# Minibinder design against a phage tape measure protein

The target was the bacteriophage tail tape measure C-terminal domain-containing protein from Alphaproteobacteria.

Target sequence: MGLDVGSLVQDMLGAGKAVLNQDLPALRGFSEQQLEAIARQAILIAEGVADGSIDPATRDYFLKSLAEMTRSFVNTLAGLAAVTAEKLWNGIVGVLWGAINKATGLNLFPPAGGGGS

Starting binder: EEERSSRSDRFLVRLADSFIDIVDAFRDQIERLLKDASDDRRDYLLDTKERMIAKFEAPFDFLLQQIKNSEDTDDLRERFRYVISRFRIRKKDD

The two are predicted to dock like this:
């Protein structure tokens, strides 16, 4: 499994910059510790899936909670219109699911938070 | 099997520990932000806190039910209860 916390955090920061046209750490309420913790949780889930330590029901439950942890992170940031916060959430979740899929070989879809497509 | 079950338990404990760390990190950040928040920002942060609590208790309880070693679950439950009590009650202590 090729995931590491630093690389995943960098990818999430990159997704944030793409959405905001500014650096994510420049926003009030940003917590690098929180973002790092979300990344570590994603890596643990991917590890547990890859080595069979968690079954699909447990996997799905914790993936849903990971998306909610990410939403809590985004909601703590100041100065974002609701549509921008939703785009930011989708961008970060996309990075997380992409990394998990790559590490596990699965084709999981993120939960519906901003609607379909 | 005993070995597969034991390995799964150890992993679930790691996952629960990480989950507690995330919730505690979020609690700590909200507490920091509340120190200097305007009235509107304060109301928003408190609402965010309550929504987070409502979404995290059930997943954590689900995870603990799958861990067979009662010593591990008692420790994890106590730690999570402490973190959540700090969220719900902003009094000096409870």
């Amino acid at each position: 499994m090729g995931l590491d916390v630093g690389s995943l955090v960098q990818d999430m920061l990159g997704a944030g910059k793409a959405v905001l046209n500014q650096d994510l750490p420049a926003l009030r309420g940003f917590s690098e510790q929180q973002l790092e913790a979300i990344a570590r949780q994603a890596i643990l889930i991917a590890e547990g899936v890859a080595d069979g330590s968690i079954d699909p029901a447990t996997r799905d439950y914790f993936l849903k909670s990971l998306a909610e942890m990410t939403r809590s992170f985004v909601n703590t940031l100041a100065g974002l219109a609701a549509v921008t916060a939703e785009k930011l959430w989708n961008g970060i979740v996309g990075v997380l699911w992409g990394a998990i899929n790559k590490a596990t070989g699965l084709n999981l879809f993120p939960p519906a938070g901003g609607g379909g497509s | 099997e005993e070995e597969r079950s034991s390995r799964s338990d150890r992993f679930l404990v790691r996952l629960a520990d990480s989950f507690i760390d995330i919730v505690d990190a979020f609690r700590d950040q909200i507490e920091r932000l509340l120190k200097d928040a305007s009235d509107d920002r304060r109301d928003y942060l408190l609402d965010t806190k309550e929504r987070m609590i409502a979404k995290f208790e059930a997943p954590f309880d689900f995870l603990l039910q799958q861990i067979k070693n009662s010593e591990d679950t008692d420790d994890l439950r106590e730690r999570f209860r402490y973190v959540i009590s700090r969220f719900r009650i902003r009094k000096k202590d409870d």

All structures and effects on binding described here were predicted by computation, and none was measured.

## Round 1: serine in place of Phe11, tyrosine in place of Leu63

Phe11, on the binder's first helix, lay against target Leu44, Glu47, Gly48, Ser53 and Ile54, while Leu63, on the second, touched target Phe62. The predicted effect of replacing both was neutral, and the starting design remained the parent.

Ser11 only grazed the target, and Tyr63 kept the leucine's contact. New packing by binder Ser8, Leu12 and Leu15 may have offset the lost ring.

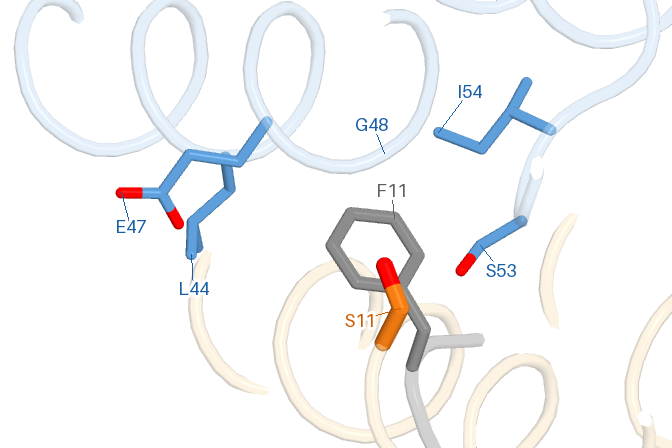
Serine (orange) in place of Phe11 (gray), with target Leu44, Glu47, Gly48, Ser53 and Ile54 in blue. Dashes in these pictures mark polar contacts in a single prediction; only those that persist from model to model count as bonds in the text.

## Round 2: histidine in place of Leu12

Leu12, on the binder's first helix, scarcely reached target Ile54 and Thr58. Histidine was predicted to improve binding and was carried forward.

His12 rested against target Phe62, suggesting that its flat ring suited this aromatic neighbour.

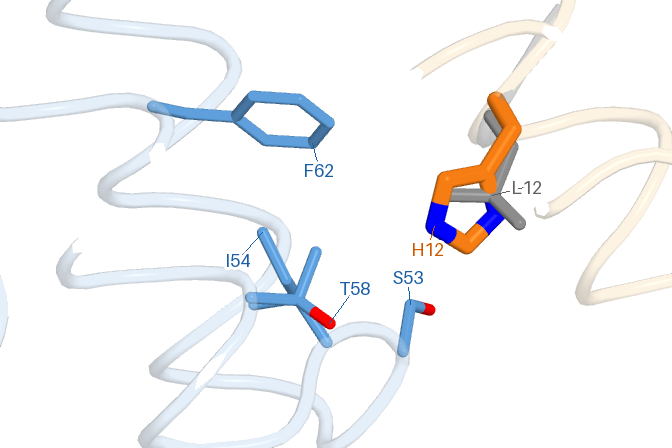
Histidine in place of Leu12, with target Ser53, Ile54, Thr58 and Phe62.

## Round 3: methionine in place of Leu63

Binder Leu63 still touched target Phe62. Methionine left predicted binding about the same and was not adopted.

Met63 met the same ring, and binder Arg14 gained contact with target Leu44. As with tyrosine earlier, the position seemed to accept another bulky side chain.

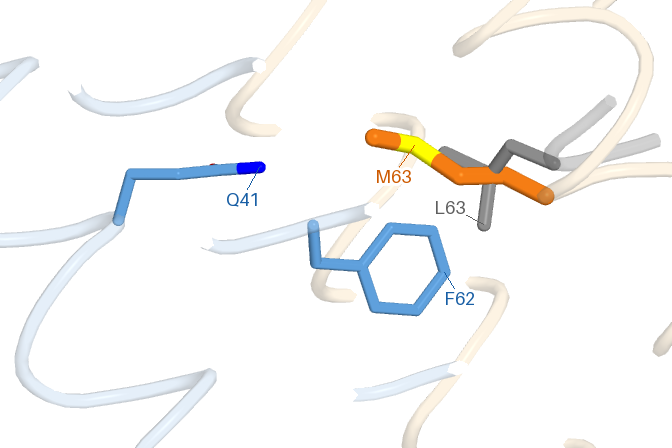
Methionine in place of Leu63, with target Gln41 and Phe62.

## Round 4: glutamate in place of Asp21, asparagine in place of Phe26

On the binder's first helix, Asp21 had no lasting target contact, whereas Phe26 covered target Ser72 and Thr76. The pair's predicted effect was negative, so the parent stayed.

Glu21 formed a salt bridge with target Arg40. Asn26 hydrogen-bonded to target Gln34 but left Ser72 and Thr76. The new polar bonds perhaps failed to repay the lost aromatic packing, though neither replacement was tried alone.

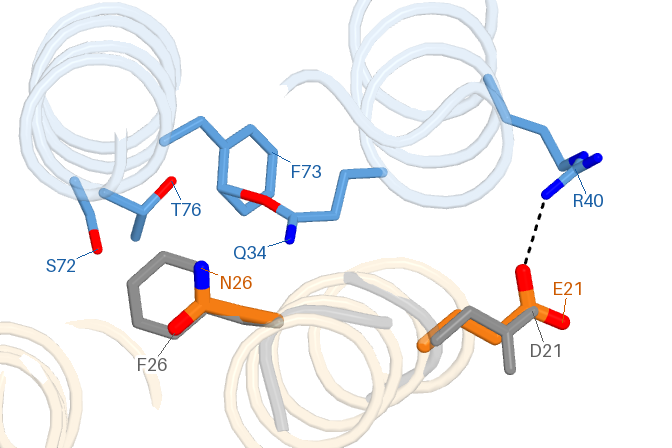
Asparagine in place of Phe26 and glutamate in place of Asp21, with target Gln34, Arg40, Ser72 and Thr76.

## Round 5: methionine in place of Leu15, leucine in place of Phe26

Leu15, on the binder's first helix, sat among target Gln41, Leu44 and Phe62, and Phe26 lay over target Ser72 and Thr76. Together the replacements were predicted to impair binding and were dropped.

Met15 traded target Gln41 for Ile45. Leu26 gained packing and a backbone hydrogen bond with target Gln34 but lost Thr76. Both positions stayed hydrophobic, so shape probably mattered at one or both.

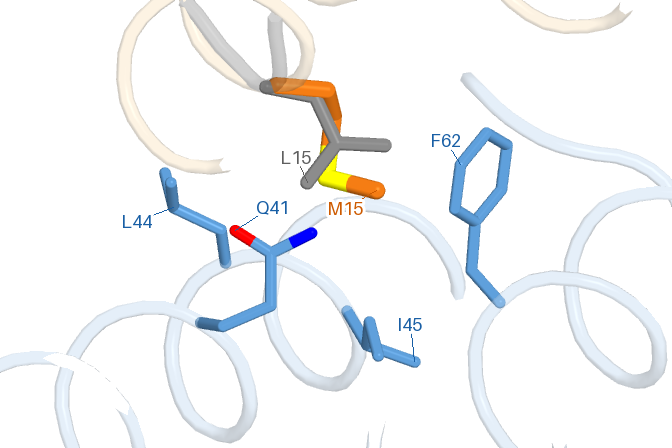
Methionine in place of Leu15, with target Gln41, Leu44, Ile45 and Phe62.

## Round 6: glutamate in place of Phe62

The binder's own Phe62, on its second helix, leaned on target Thr58 and Tyr61. Glutamate had a negative predicted effect and was not kept.

Glu62 held only target Tyr61. Elsewhere, binder Phe26 gained target Phe73, and binder Ala25 lost target Gln33. A charged carboxylate was probably a poor substitute for a broad nonpolar ring.

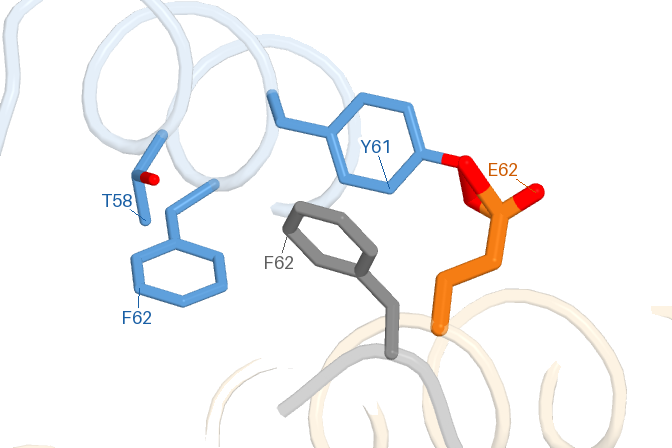
Glutamate in place of binder Phe62, with target Thr58, Tyr61 and Phe62.

## Round 7: aspartate in place of Leu15, tyrosine in place of Phe62

Binder Leu15 contacted target Gln41, Leu44 and Phe62, while binder Phe62 contacted target Thr58 and Tyr61. The predicted effect was strongly negative, and the parent stood.

The variant could not be placed reliably on the target, leaving no contacts to interpret. Burying aspartate's charge in a largely hydrophobic patch was a plausible cause, but the tyrosine may have contributed.

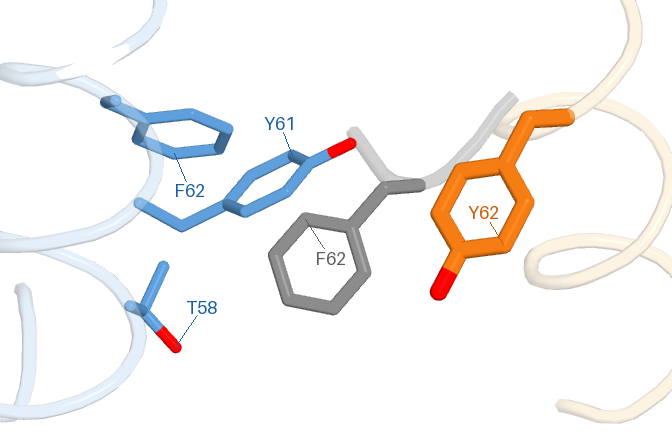
Tyrosine in place of binder Phe62, with the variant laid onto the parent's pose beside target Thr58, Tyr61 and Phe62.

## Round 8: aspartate in place of Gln29

Gln29, on the binder's first helix, reached a target loop, hydrogen-bonding to the Gly29 backbone and touching Ser31. Aspartate was predicted to impair binding severely and was discarded.

Asp29 bonded to target Gln33 and Gln34 instead, and binder Asp28 also bonded to Gln33. Binder Phe26 and Arg41 lost their packing against target Thr76 and Ala78, respectively. Shorter and lacking an amide donor, aspartate seemingly could not hold the loop.

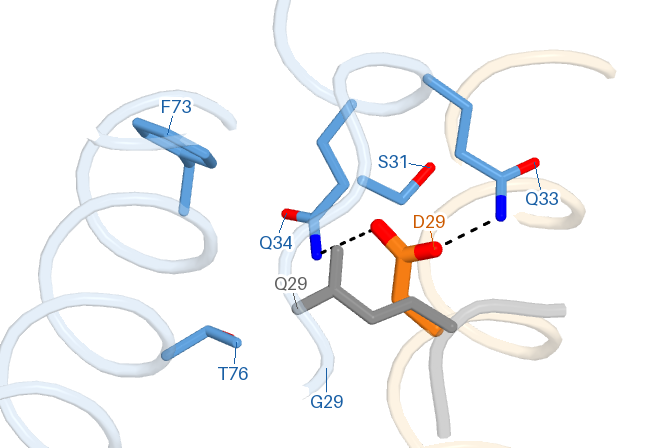
Aspartate in place of Gln29, with target Gly29, Ser31, Gln33 and Gln34.

## Round 9: leucine in place of both Pro59 and Gln66

On the binder's second helix, Pro59 touched target Tyr61 and Ser65, and Gln66 brushed target Thr58. The predicted effect was negative, and neither leucine was retained.

Leu59 added target Phe62, Leu66 remained peripheral, and binder Phe26 lost target Thr76. The local contacts did not explain the decline.

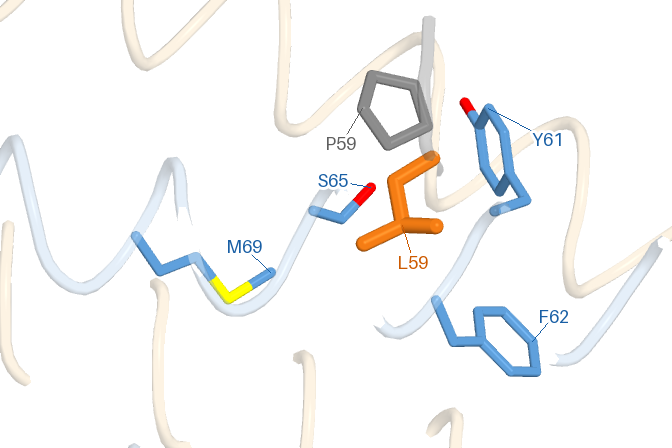
Leucine in place of Pro59, with target Tyr61, Phe62, Ser65 and Met69.

## Round 10: asparagine in place of Ser18, glutamate in place of Leu33

On the binder's first helix, Ser18 hydrogen-bonded to target Gln41, and Leu33 touched target Gly29 and Thr76. This pair was predicted to improve binding, and the variant became the parent.

Asn18 kept the Gln41 bond, added one to the target's Ala37 backbone and lay against its Arg40 and Leu44. Glu33 formed a salt bridge with target Arg28 and bonded to the Gly29 backbone. Either set of polar contacts could have supplied the gain.

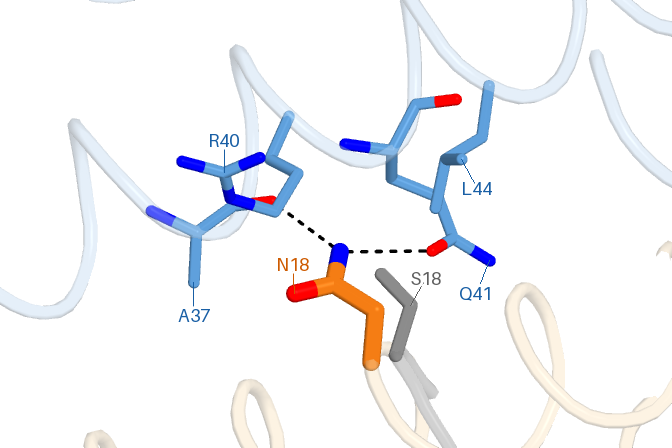
Asparagine in place of Ser18, with target Ala37, Arg40, Gln41 and Leu44.

## Round 11: threonine in place of Asn18, asparagine in place of Phe26

Binder Asn18 bonded to target Ala37 and Gln41, and Phe26 now touched target Gln34 and Ser72. Replacing both had a negative predicted effect, leaving the parent unchanged.

Thr18 lost both hydrogen bonds, and binder His12 left target Phe62. Asn26 bonded to target Gln34 and Ser72, apparently without making up for the losses.

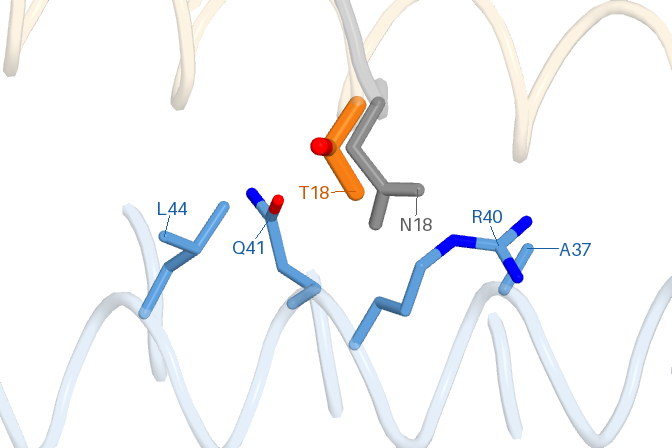
Threonine in place of Asn18, with target Ala37, Arg40, Gln41 and Leu44.

## Round 12: threonine in place of Asn18

This round changed only binder Asn18, with its bonds to target Ala37 and Gln41. Threonine was predicted to impair binding greatly and was set aside.

Thr18 touched target Arg40, Gln41 and Leu44 without hydrogen-bonding, and binder His12 again left target Phe62. The amide's reach therefore seemed important. The contacts did not settle why threonine fared worse alone than alongside Asn26.

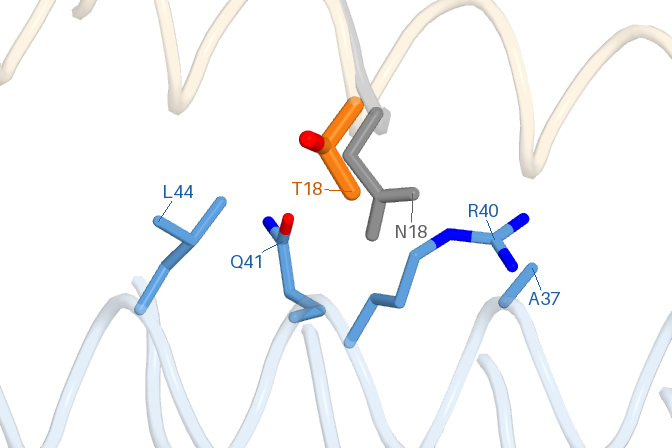
Threonine alone in place of Asn18, with target Ala37, Arg40, Gln41 and Leu44.

## Round 13: tyrosine in place of Phe26, glutamine in place of Pro59

Binder Phe26 rested on target Gln34 and Ser72, and Pro59 on target Tyr61. The predicted effect was positive, and both replacements entered the parent.

Tyr26 kept the ring's contacts and reached target Thr76, as did binder Gln29 and Ile30. Gln59 retained target Tyr61 and hydrogen-bonded to Ser65. Wider packing, the new bond or the removal of a proline from a helix could each have helped.

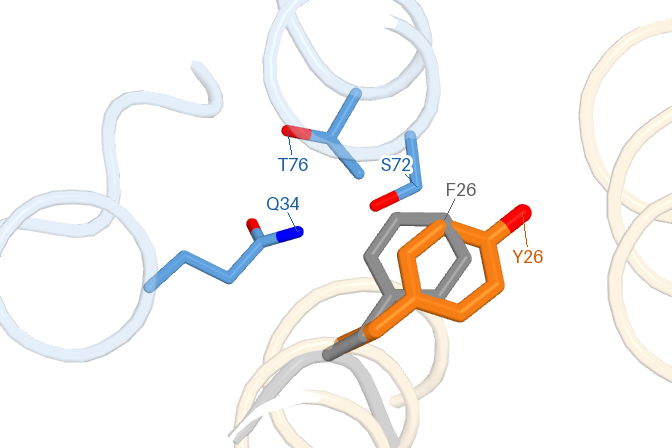
Tyrosine in place of Phe26, with target Gln34, Ser72 and Thr76.

## Round 14: glycine in place of Phe19

Phe19, on the binder's first helix, pressed against target Met69. Glycine had a large negative predicted effect and was rejected.

Gly19 only skimmed target Gln41, and binder Leu15 lost its backbone hydrogen bond to that residue. Removing the ring probably left a cavity, and glycine may also have loosened the helix.

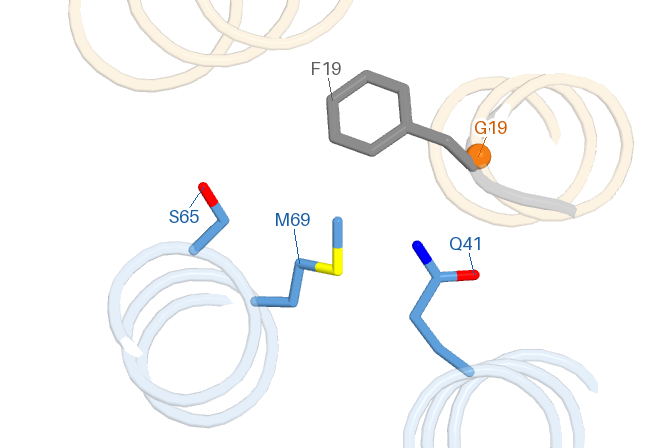
Glycine in place of Phe19, with target Gln41, Ser65 and Met69.

## Round 15: valine in place of Ile22, leucine in place of Glu33

Ile22, on the binder's first helix, nestled among target Ala37, Ile38, Gln41 and Met69, while Glu33 held target Arg28 and Gly29. Predicted binding was essentially unchanged, so the parent stayed.

Val22 lost only Gln41. Leu33 gave up its polar bonds but touched target Thr76, and binder Gln29 gained a bond to the target's Phe30 backbone. These exchanges may have balanced out, suggesting that the salt bridge was dispensable.

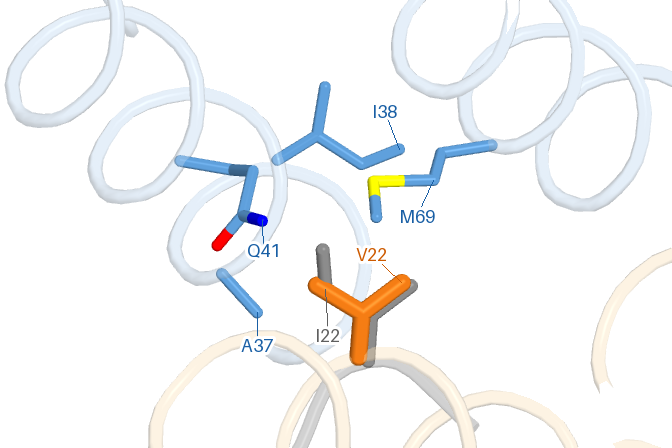
Valine in place of Ile22, with target Ala37, Ile38, Gln41 and Met69.

## Round 16: leucine in place of Phe11, tyrosine in place of Leu15

Binder Phe11 covered target Leu44, Gly48, Ser53 and Ile54, and Leu15 met target Gln41, Leu44 and Phe62. The combination was predicted to impair binding and was not taken up.

The binder settled differently, with Leu11 against target Phe30, Gln34, Ser72 and Thr76, and Tyr15 against target Gln34, Ala37 and Met69. Tyrosine may have been too large for the original site, though its effect was not isolated.

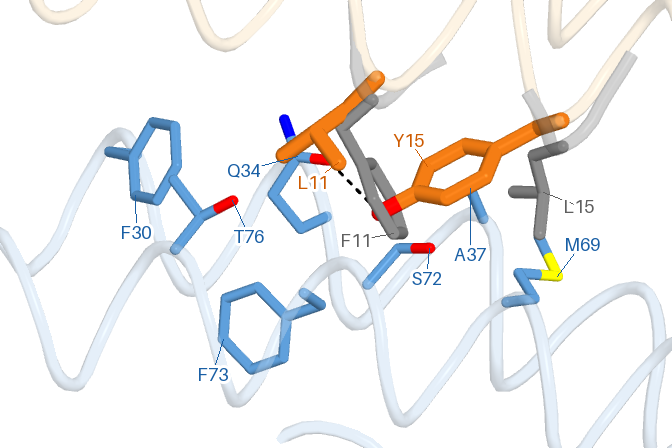
Leucine in place of Phe11 and tyrosine in place of Leu15, with the parent laid onto the new pose beside target Phe30, Gln34, Ala37, Met69, Ser72 and Thr76.

## The resulting design

The best design came from round 13 and was predicted to bind far better than the start. It carried histidine in place of Leu12, asparagine in place of Ser18, tyrosine in place of Phe26, glutamate in place of Leu33 and glutamine in place of Pro59.

Final binder: EEERSSRSDRFHVRLADNFIDIVDAYRDQIERELKDASDDRRDYLLDTKERMIAKFEAQFDFLLQQIKNSEDTDDLRERFRYVISRFRIRKKDD

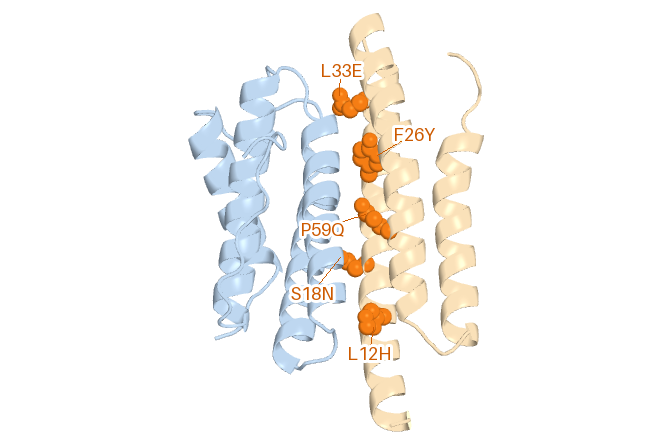
The whole final complex, with the target pale blue, the binder pale orange and side chains that differ from the start as orange spheres.

## What the target wants from a binder

The predictions favored two helices with a hydrophobic centre: binder Leu15 against target Leu44 and Phe62, binder Phe19 and a branched residue at 22 against target Met69, and binder Phe62 against target Thr58 and Tyr61. Rings were preferred on either side, with His12 beside target Phe62 and an aromatic residue at 26 near target Ser72 and Thr76.

Among polar binder residues, the predictions favored amides: Asn18 bonding to target Ala37 and Gln41, Gln29 holding the target's Gly29 backbone and, less certainly, Gln59 bonding to target Ser65. Binder positions 11, 33 and 63 tolerated some variation.

The clearest replacements to avoid were threonine at 18, glycine at 19, aspartate at 29 and glutamate at 62. Every variant that replaced Leu15 or removed the ring at 26 was also predicted to bind less well, although each carried a second replacement.